The target is CutA, a divalent-cation tolerance protein from Desulfomicrobiaceae, and the binder is a helical miniprotein of 73 residues.

Target sequence: MAAHVILYVTVPDEATAKTVGRALLENREAACVNILPGMRSMYWWEDAIEEAQEVVLVVKTCRHVVEAARQRIVAMHPYAVPCVIGWDMHYGHPPFLEWLEDQCAAAHQG

Starting binder: GVVLTPAEREALESPIGRRMRPALARLRRLLRRLKENPDDAEAPEIREIAEALIPALSRPFPSPVAHILREYQ

Modelled complex:
């Protein structure tokens, strides 16, 4: 299993992304976050395809804290069933990955 | 019991608003827990969650959130 994980999270607006992202960083459950505004969602809701403008929160984190990160995102999220999905990082610039691990290391002692 | 503004009524029917509606009930439950058991070991975490939800829900639904806040302080 990869030591480094990306979470892909959708939120209703940029202010929500900032609030959640800050909480993850402060709790060492993420090394960094990217906030990408201007995303348009399409999905089935009951019998219709709905469209909405949302924001993407990308979370760069470590295996050891990813479950804690997921739980915090869900708890702070204003949706009943938020999109919080992830995948393993199978490749990355080694100094960046080392930095990422350093940022997440304190959460294991917590 | 809360009178919605026209903007709030429109937001409530929007795709995003419908996904957010159940979180109003969740906010109410969190604030009730804090009022009923302020020394709960989980109270600091519950307060942090509520402080995140309040602004997120207030932007589309300010009247419902204000009503919830008045009910619990």
């Amino acid at each position: 299993m990869a030591a480094h994980v990306i979470l892909y999270v959708t939120v209703p607006d940029e202010a929500t992304a900032k609030t959640v992202g800050r909480a993850l960083l402060e709790n060492r459950e993420a090394a960094c976050v990217n906030i990408l505004p201007g995303m348009r969602s399409m999905y089935w809701w009951e019998d219709a395809i709905e469209e909405a403008q949302e924001v993407v929160l990308v979370v760069k984190t470590c295996r050891h804290v990813v479950e804690a990160a997921r739980q915090r995102i869900v708890a702070m999220h204003p949706y009943a069933v938020p999109c919080v999905i992830g995948w393993d990082m199978h490749y990355g610039h080694p100094p960046f990955l080392e930095w990422l691990e350093d940022q997440c290391a304190a959460a294991h002692q917590g | 019991g809360v009178v919605l503004t026209p903007a709030e009524r429109e937001a409530l029917e929007s795709p995003i608003g419908r996904r957010m509606r159940p979180a109003l009930a969740r906010l109410r439950r969190l604030l009730r827990r804090l009022k009923e058991n302020p020394d709960d070991a989980e109270a600091p975490e519950i307060r942090e969650i509520a402080e995140a939800l309040i602004p997120a829900l207030s932007r589309p639904f300010p009247s419902p959130v204000a009503h919830i806040l008045r009910e619990y302080q």

The site centres on the target's loop from H77 to A80. On one side lie strands bearing Y43, W45, E50 and E54; on the other lie D13 and the helices bearing T16, R72, A75 and M76. The binder meets this surface with its second and third helices.

Every complex here is a computer model, so structures and outcomes alike are predictions, not measurements. Each mutant is built on the best design so far, the template, and compared with it. Mutations always refer to the binder.

In the starting design, P15 rests against the target's E50, I16 against its A52, E54 and Y79, and I49 against its A75. What does P15→G/I16→E/I49→A do to complex formation?

Result: Complex formation is predicted to be strongly disfavoured, and the model finds no reliable placement. All three mutations remove nonpolar surface, and E16 would bring a negative charge near the target's E54. Either effect could contribute.

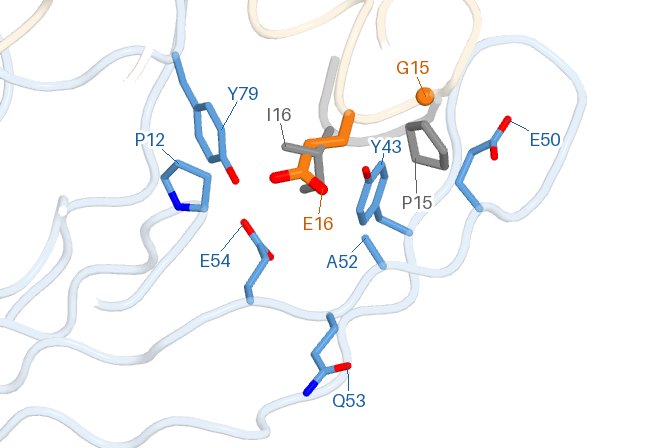
I16→E and P15→G on the template's pose near target E50, A52, E54 and Y79, with old side chains gray, new ones orange and target residues blue. Only one of the repeated predictions is pictured each time, with dashes for its possible hydrogen bonds; the text goes by what most predictions agree on, which may be fewer bonds.

R18 lies against the target's W45 and forms a salt bridge with its E50, while M20 touches its P78 and Y79. Does binding drop with R18→I/M20→Y?

Result: Yes, predicted binding drops sharply, leaving no dependable pose. Isoleucine cannot make the salt bridge, and a rigid tyrosine ring may not fit where flexible methionine does.

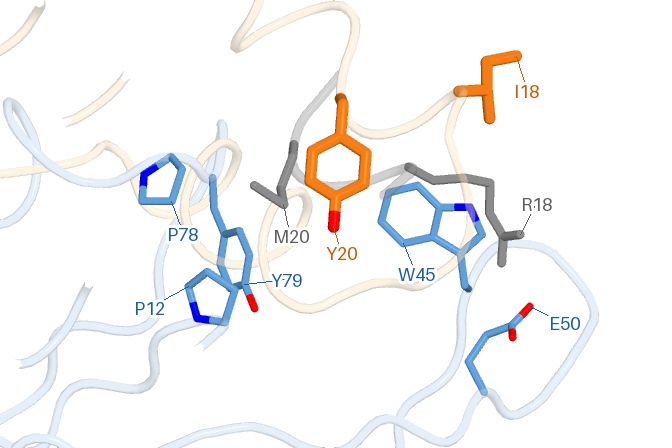
M20→Y and R18→I on the template's pose, with target W45, E50, P78 and Y79.

P15 touches the target's E50, R26 hydrogen-bonds to the backbone of its A75 and H77, and L57 only grazes its P78. Where does P15→A/R26→N/L57→F land relative to the template?

Result: Far below it in the prediction, with the binder's position uncertain. Asparagine may be too short to reach the backbone that arginine holds, though the other two mutations could matter as much.

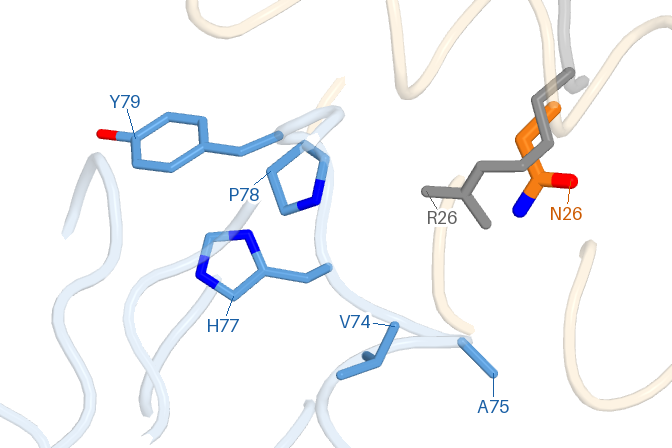
R26→N on the template's pose, with target A75, H77 and P78.

I16 sits against the target's A52, E54 and Y79. R19 touches its Y43, W45 and Y79, pairs with its E54, and makes a backbone-to-backbone hydrogen bond with its A80. Is binding gained or reduced with I16→W/R19→Y?

Result: Greatly reduced, by prediction, and no convincing complex forms. Two bulky rings probably crowd this patch, and neither supplies a positive charge for the target's E54.

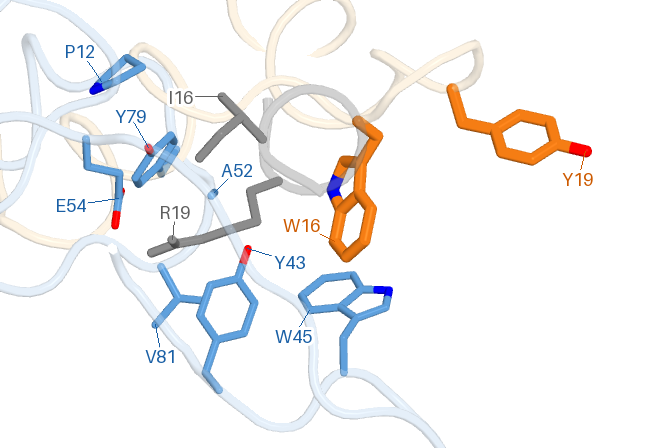
R19→Y and I16→W on the template's pose, with target Y43, W45, E54 and Y79.

Neither P60, in the binder's third helix, nor H67, in its fourth, keeps steady contact with the target. Does P60→V/H67→A give better affinity than the template has?

Result: Yes, predicted affinity is better, and this mutant becomes the template. Neither new residue makes steady contact either, so the interface offers no explanation. Replacing proline with valine, or histidine with helix-friendly alanine, may steady the binder's own fold.

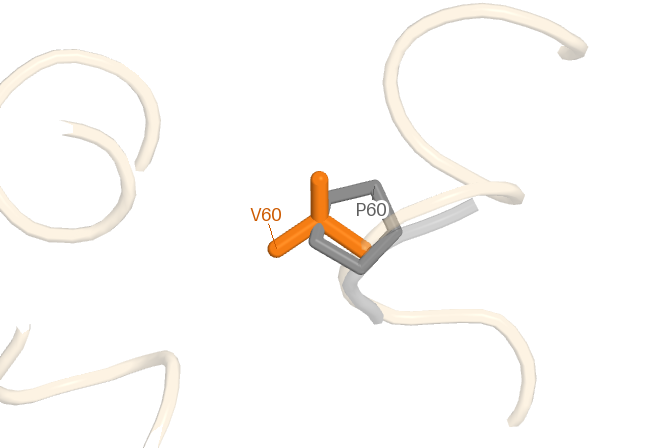
P60→V, with no target residue near enough to draw.

R18 touches the target's W45 and pairs with its E50, and E48 forms a salt bridge with its R72. How does R18→D/E48→I affect complex formation?

Result: It is predicted to be heavily disfavoured, with no trustworthy pose. Both charge pairs become impossible, and aspartate would probably repel the target's E50.

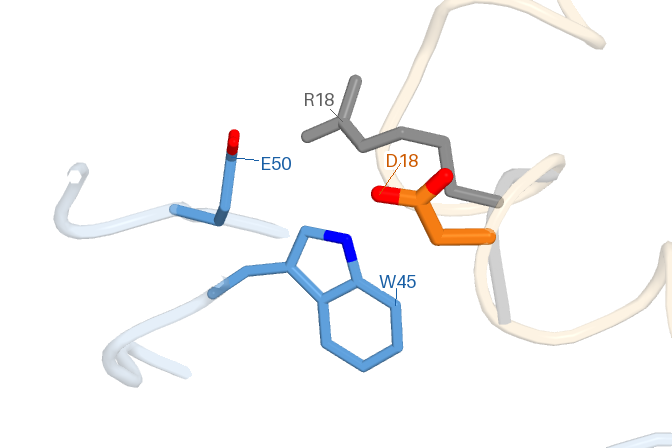
R18→D on the template's pose, with target W45 and E50.

R26 bonds to the target's backbone at A75 and H77, A56 touches its P78, and R59 pairs with its D13 and hydrogen-bonds to its T16. Does binding drop with R26→F/A56→R/R59→E?

Result: Yes, it is predicted to fall steeply, and the model cannot settle on a placement. Phenylalanine has no side-chain hydrogen-bond donor, arginine needs far more room than alanine, and glutamate would face the acidic D13 of the target.

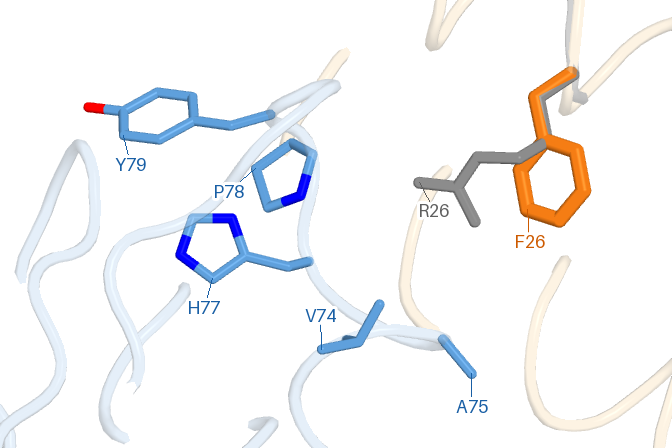
R26→F on the template's pose, with target A75, H77 and P78.

R18 engages the target's W45 and E50, while the binder's small A52 rests on the target's M76. Where does R18→L/A52→Q land against the template?

Result: Far below it, as modelled. L18 keeps the contact with W45 but loses the salt bridge. Q52 reaches the target's T19 as well as M76, and binder L53 also meets M76, but the bridge from binder E48 to target R72 disappears. The added packing apparently cannot make up for the lost charge pairs.

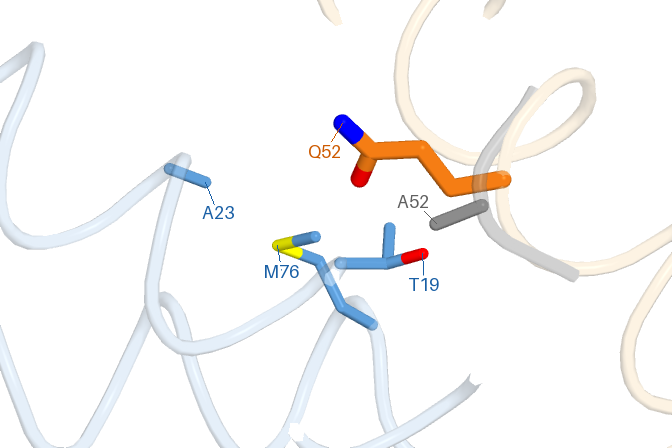
A52→Q, with target T19, A23 and M76.

P22 lies against the target's A80, and R59 holds its D13 and T16. Is binding gained or reduced with P22→D/R59→F?

Result: Predicted binding is much reduced, and the pose is unreliable. Aspartate puts a charge on a small nonpolar contact, while phenylalanine can make neither of arginine's polar bonds. Either could be responsible.

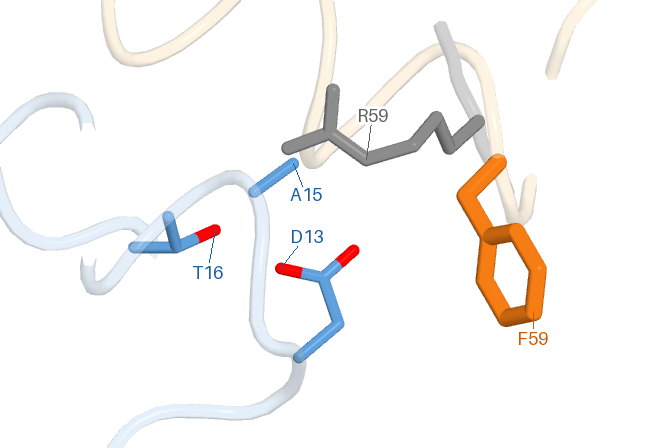
R59→F, with target D13, A15 and T16.

R18 contacts the target's W45 and E50, and the binder's A23 touches the target's P78. Does R18→I/A23→I give better affinity than the template?

Result: No, predicted affinity is far poorer. I18 still touches W45 but cannot pair with E50. I23 spreads across the target's P78, Y79 and A80, while binder R26 loses its bond to the H77 backbone. Again, nonpolar contact seems a poor trade for polar bonds.

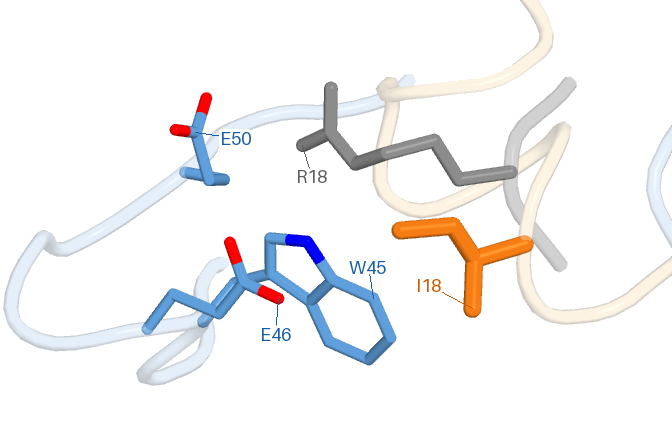
R18→I, with target W45, E46 and E50.

R19 lies among the target's aromatic residues and pairs with its E54, and A56 sits against its P78. What happens to complex formation with R19→I/A56→S?

Result: It is predicted to be strongly disfavoured, and no credible pose emerges. Isoleucine lacks both the reach and the charge of arginine. Serine is a small change, but it adds polarity at a nonpolar contact and cannot be ruled out.

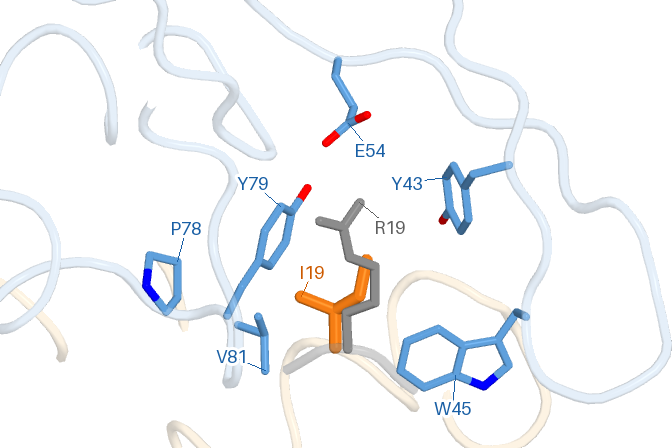
R19→I on the template's pose, with target Y43, W45, E54 and Y79.

A56 touches the target's P78, and R59 bonds to both its D13 and its T16. Does binding drop with A56→R/R59→K?

Result: Yes, the predicted drop is large. R56 leaves P78 to lie against the target's A15 and T16 and hydrogen-bond to its T19. K59 keeps the bridge to D13 but loses the bond to T16. Keeping the charge is not enough in this pair; the lost bond or the bulk at position 56 may be the cost.

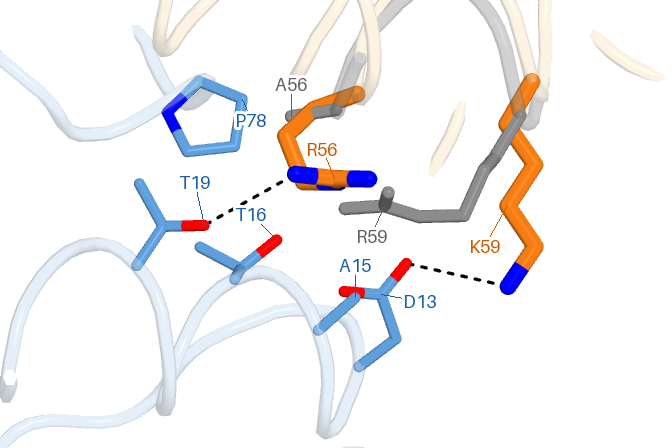
A56→R and R59→K, with target D13, A15, T16, T19 and P78.

L12, in the binder's first helix, has no steady contact with the target. A23 touches the target's P78, and R26 bonds to its backbone at A75 and H77. Where does L12→W/A23→N/R26→K land relative to the template?

Result: Above it in the prediction, so these three mutations join P60→V/H67→A in the new template. N23 hydrogen-bonds to the target's backbone at H77, P78 and Y79 and touches P78 and A80. K26 keeps the bond to A75 alone, binder L57 settles against P78, and W12 makes no steady contact.

Asparagine's amide can bond to an exposed loop backbone, as the side chains of alanine and isoleucine cannot. That is a plausible source of the gain, although the three mutations are never separated.

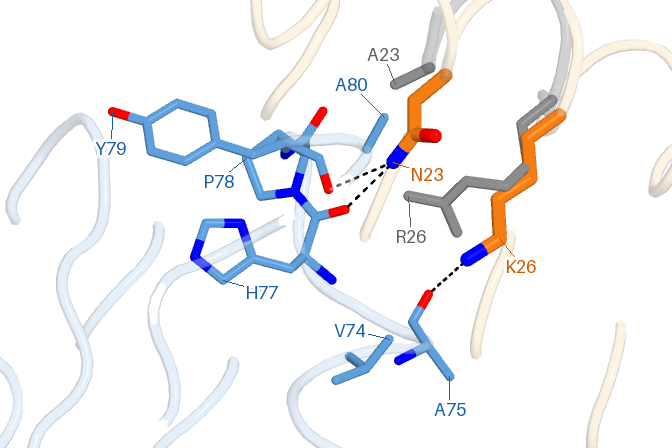
A23→N and R26→K, with target A75, H77, P78, Y79 and A80.

R18 meets the target's W45 and E50, I49 its A75, and R59 its D13 and T16. Is binding gained or reduced with R18→Q/I49→V/R59→D?

Result: It is predicted to be greatly reduced. Q18 and V49 still touch W45 and A75 respectively, but the E50 bridge is gone and D59 sits near the like-charged D13. Binder P15 and R19 gain contact with W45, I16 and R19 lose the target's E54, and E48 nears the target's E26. Fewer salt bridges and more repulsion probably explain the fall.

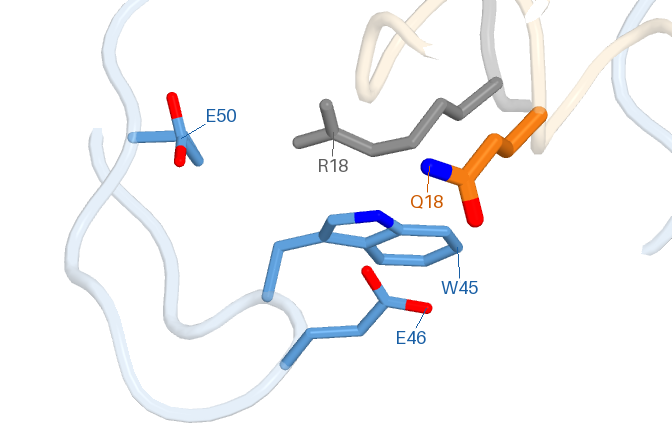
R18→Q, with target W45, E46 and E50.

A56 rests on the target's P78, beside R59 with its bonds to the target's D13 and T16. Does A56→Q/R59→E improve affinity over the template?

Result: No, modelled affinity is much poorer. Q56 touches P78 and T16 and hydrogen-bonds to the latter, but E59 has no steady contact, and binder N23 and L57 no longer pack against P78. The charge reversal probably hurts, and the longer glutamine may disturb the fit around the loop.

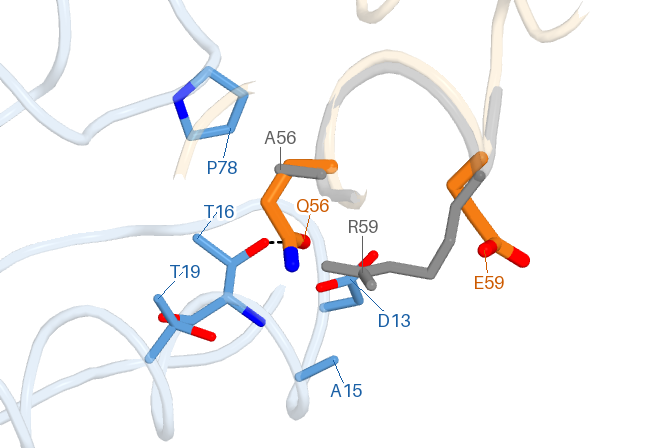
A56→Q and R59→E, with target D13, T16 and P78.

In this template, R19 pairs with the target's E54, touches its Y79 and bonds backbone to backbone with its A80. L53 only brushes the target from A75 to P78. How does R19→E/L53→F affect complex formation?

Result: It is predicted to be heavily disfavoured, with no reliable placement. Glutamate would turn attraction to E54 into repulsion, and phenylalanine may crowd the loop.

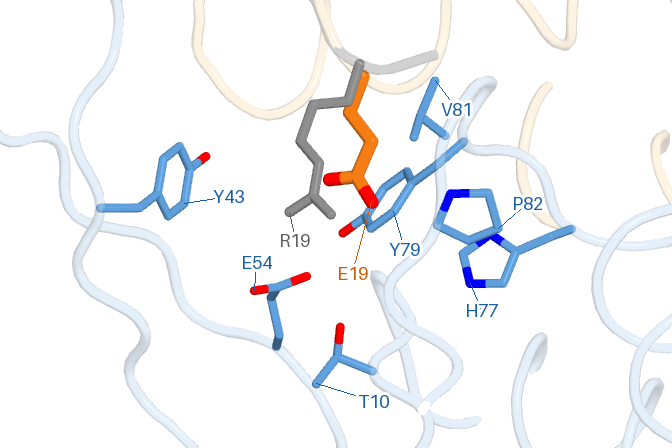
R19→E on the template's pose, with target Y43, E54 and Y79.

The best design overall carries L12→W/A23→N/R26→K/P60→V/H67→A. It is predicted to bind far better than the starting design, and its interface is modelled with confidence.

Final binder: GVVLTPAEREAWESPIGRRMRPNLAKLRRLLRRLKENPDDAEAPEIREIAEALIPALSRVFPSPVAAILREYQ

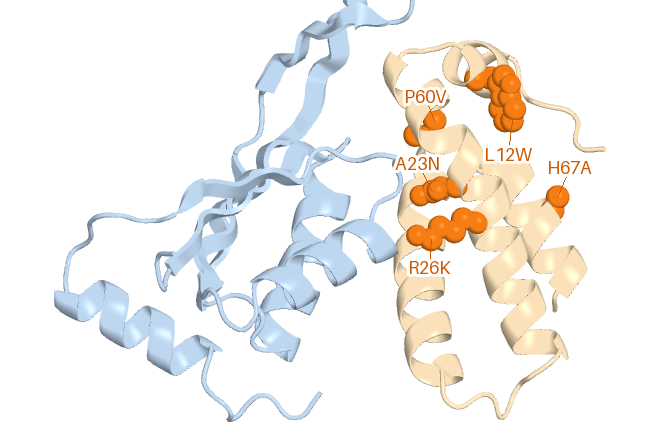
The whole final complex, with the target pale blue, the binder pale orange and side chains that differ from the start as orange spheres.

So what does this target want? Since every mutant changes several residues, the lessons come from recurring patterns. The predictions favour arginine at binder positions 18, 19 and 59, facing the target's E50, E54 and D13, and glutamate at 48, facing its R72. Along the exposed backbone from target A75 to Y79, they favour hydrogen-bond donors, with asparagine at binder position 23 and lysine at 26.

Around these bonds, the favoured design keeps nonpolar contacts through binder P15, I16, M20, P22, I49 and L57, with small alanines at 52 and 56. Away from the interface it carries W12, V60 and A67, whose individual roles remain unknown. The predictions argue against placing acids opposite the target's acids, trading salt bridges for nonpolar packing, and putting large side chains where those alanines meet the target's M76 and P78.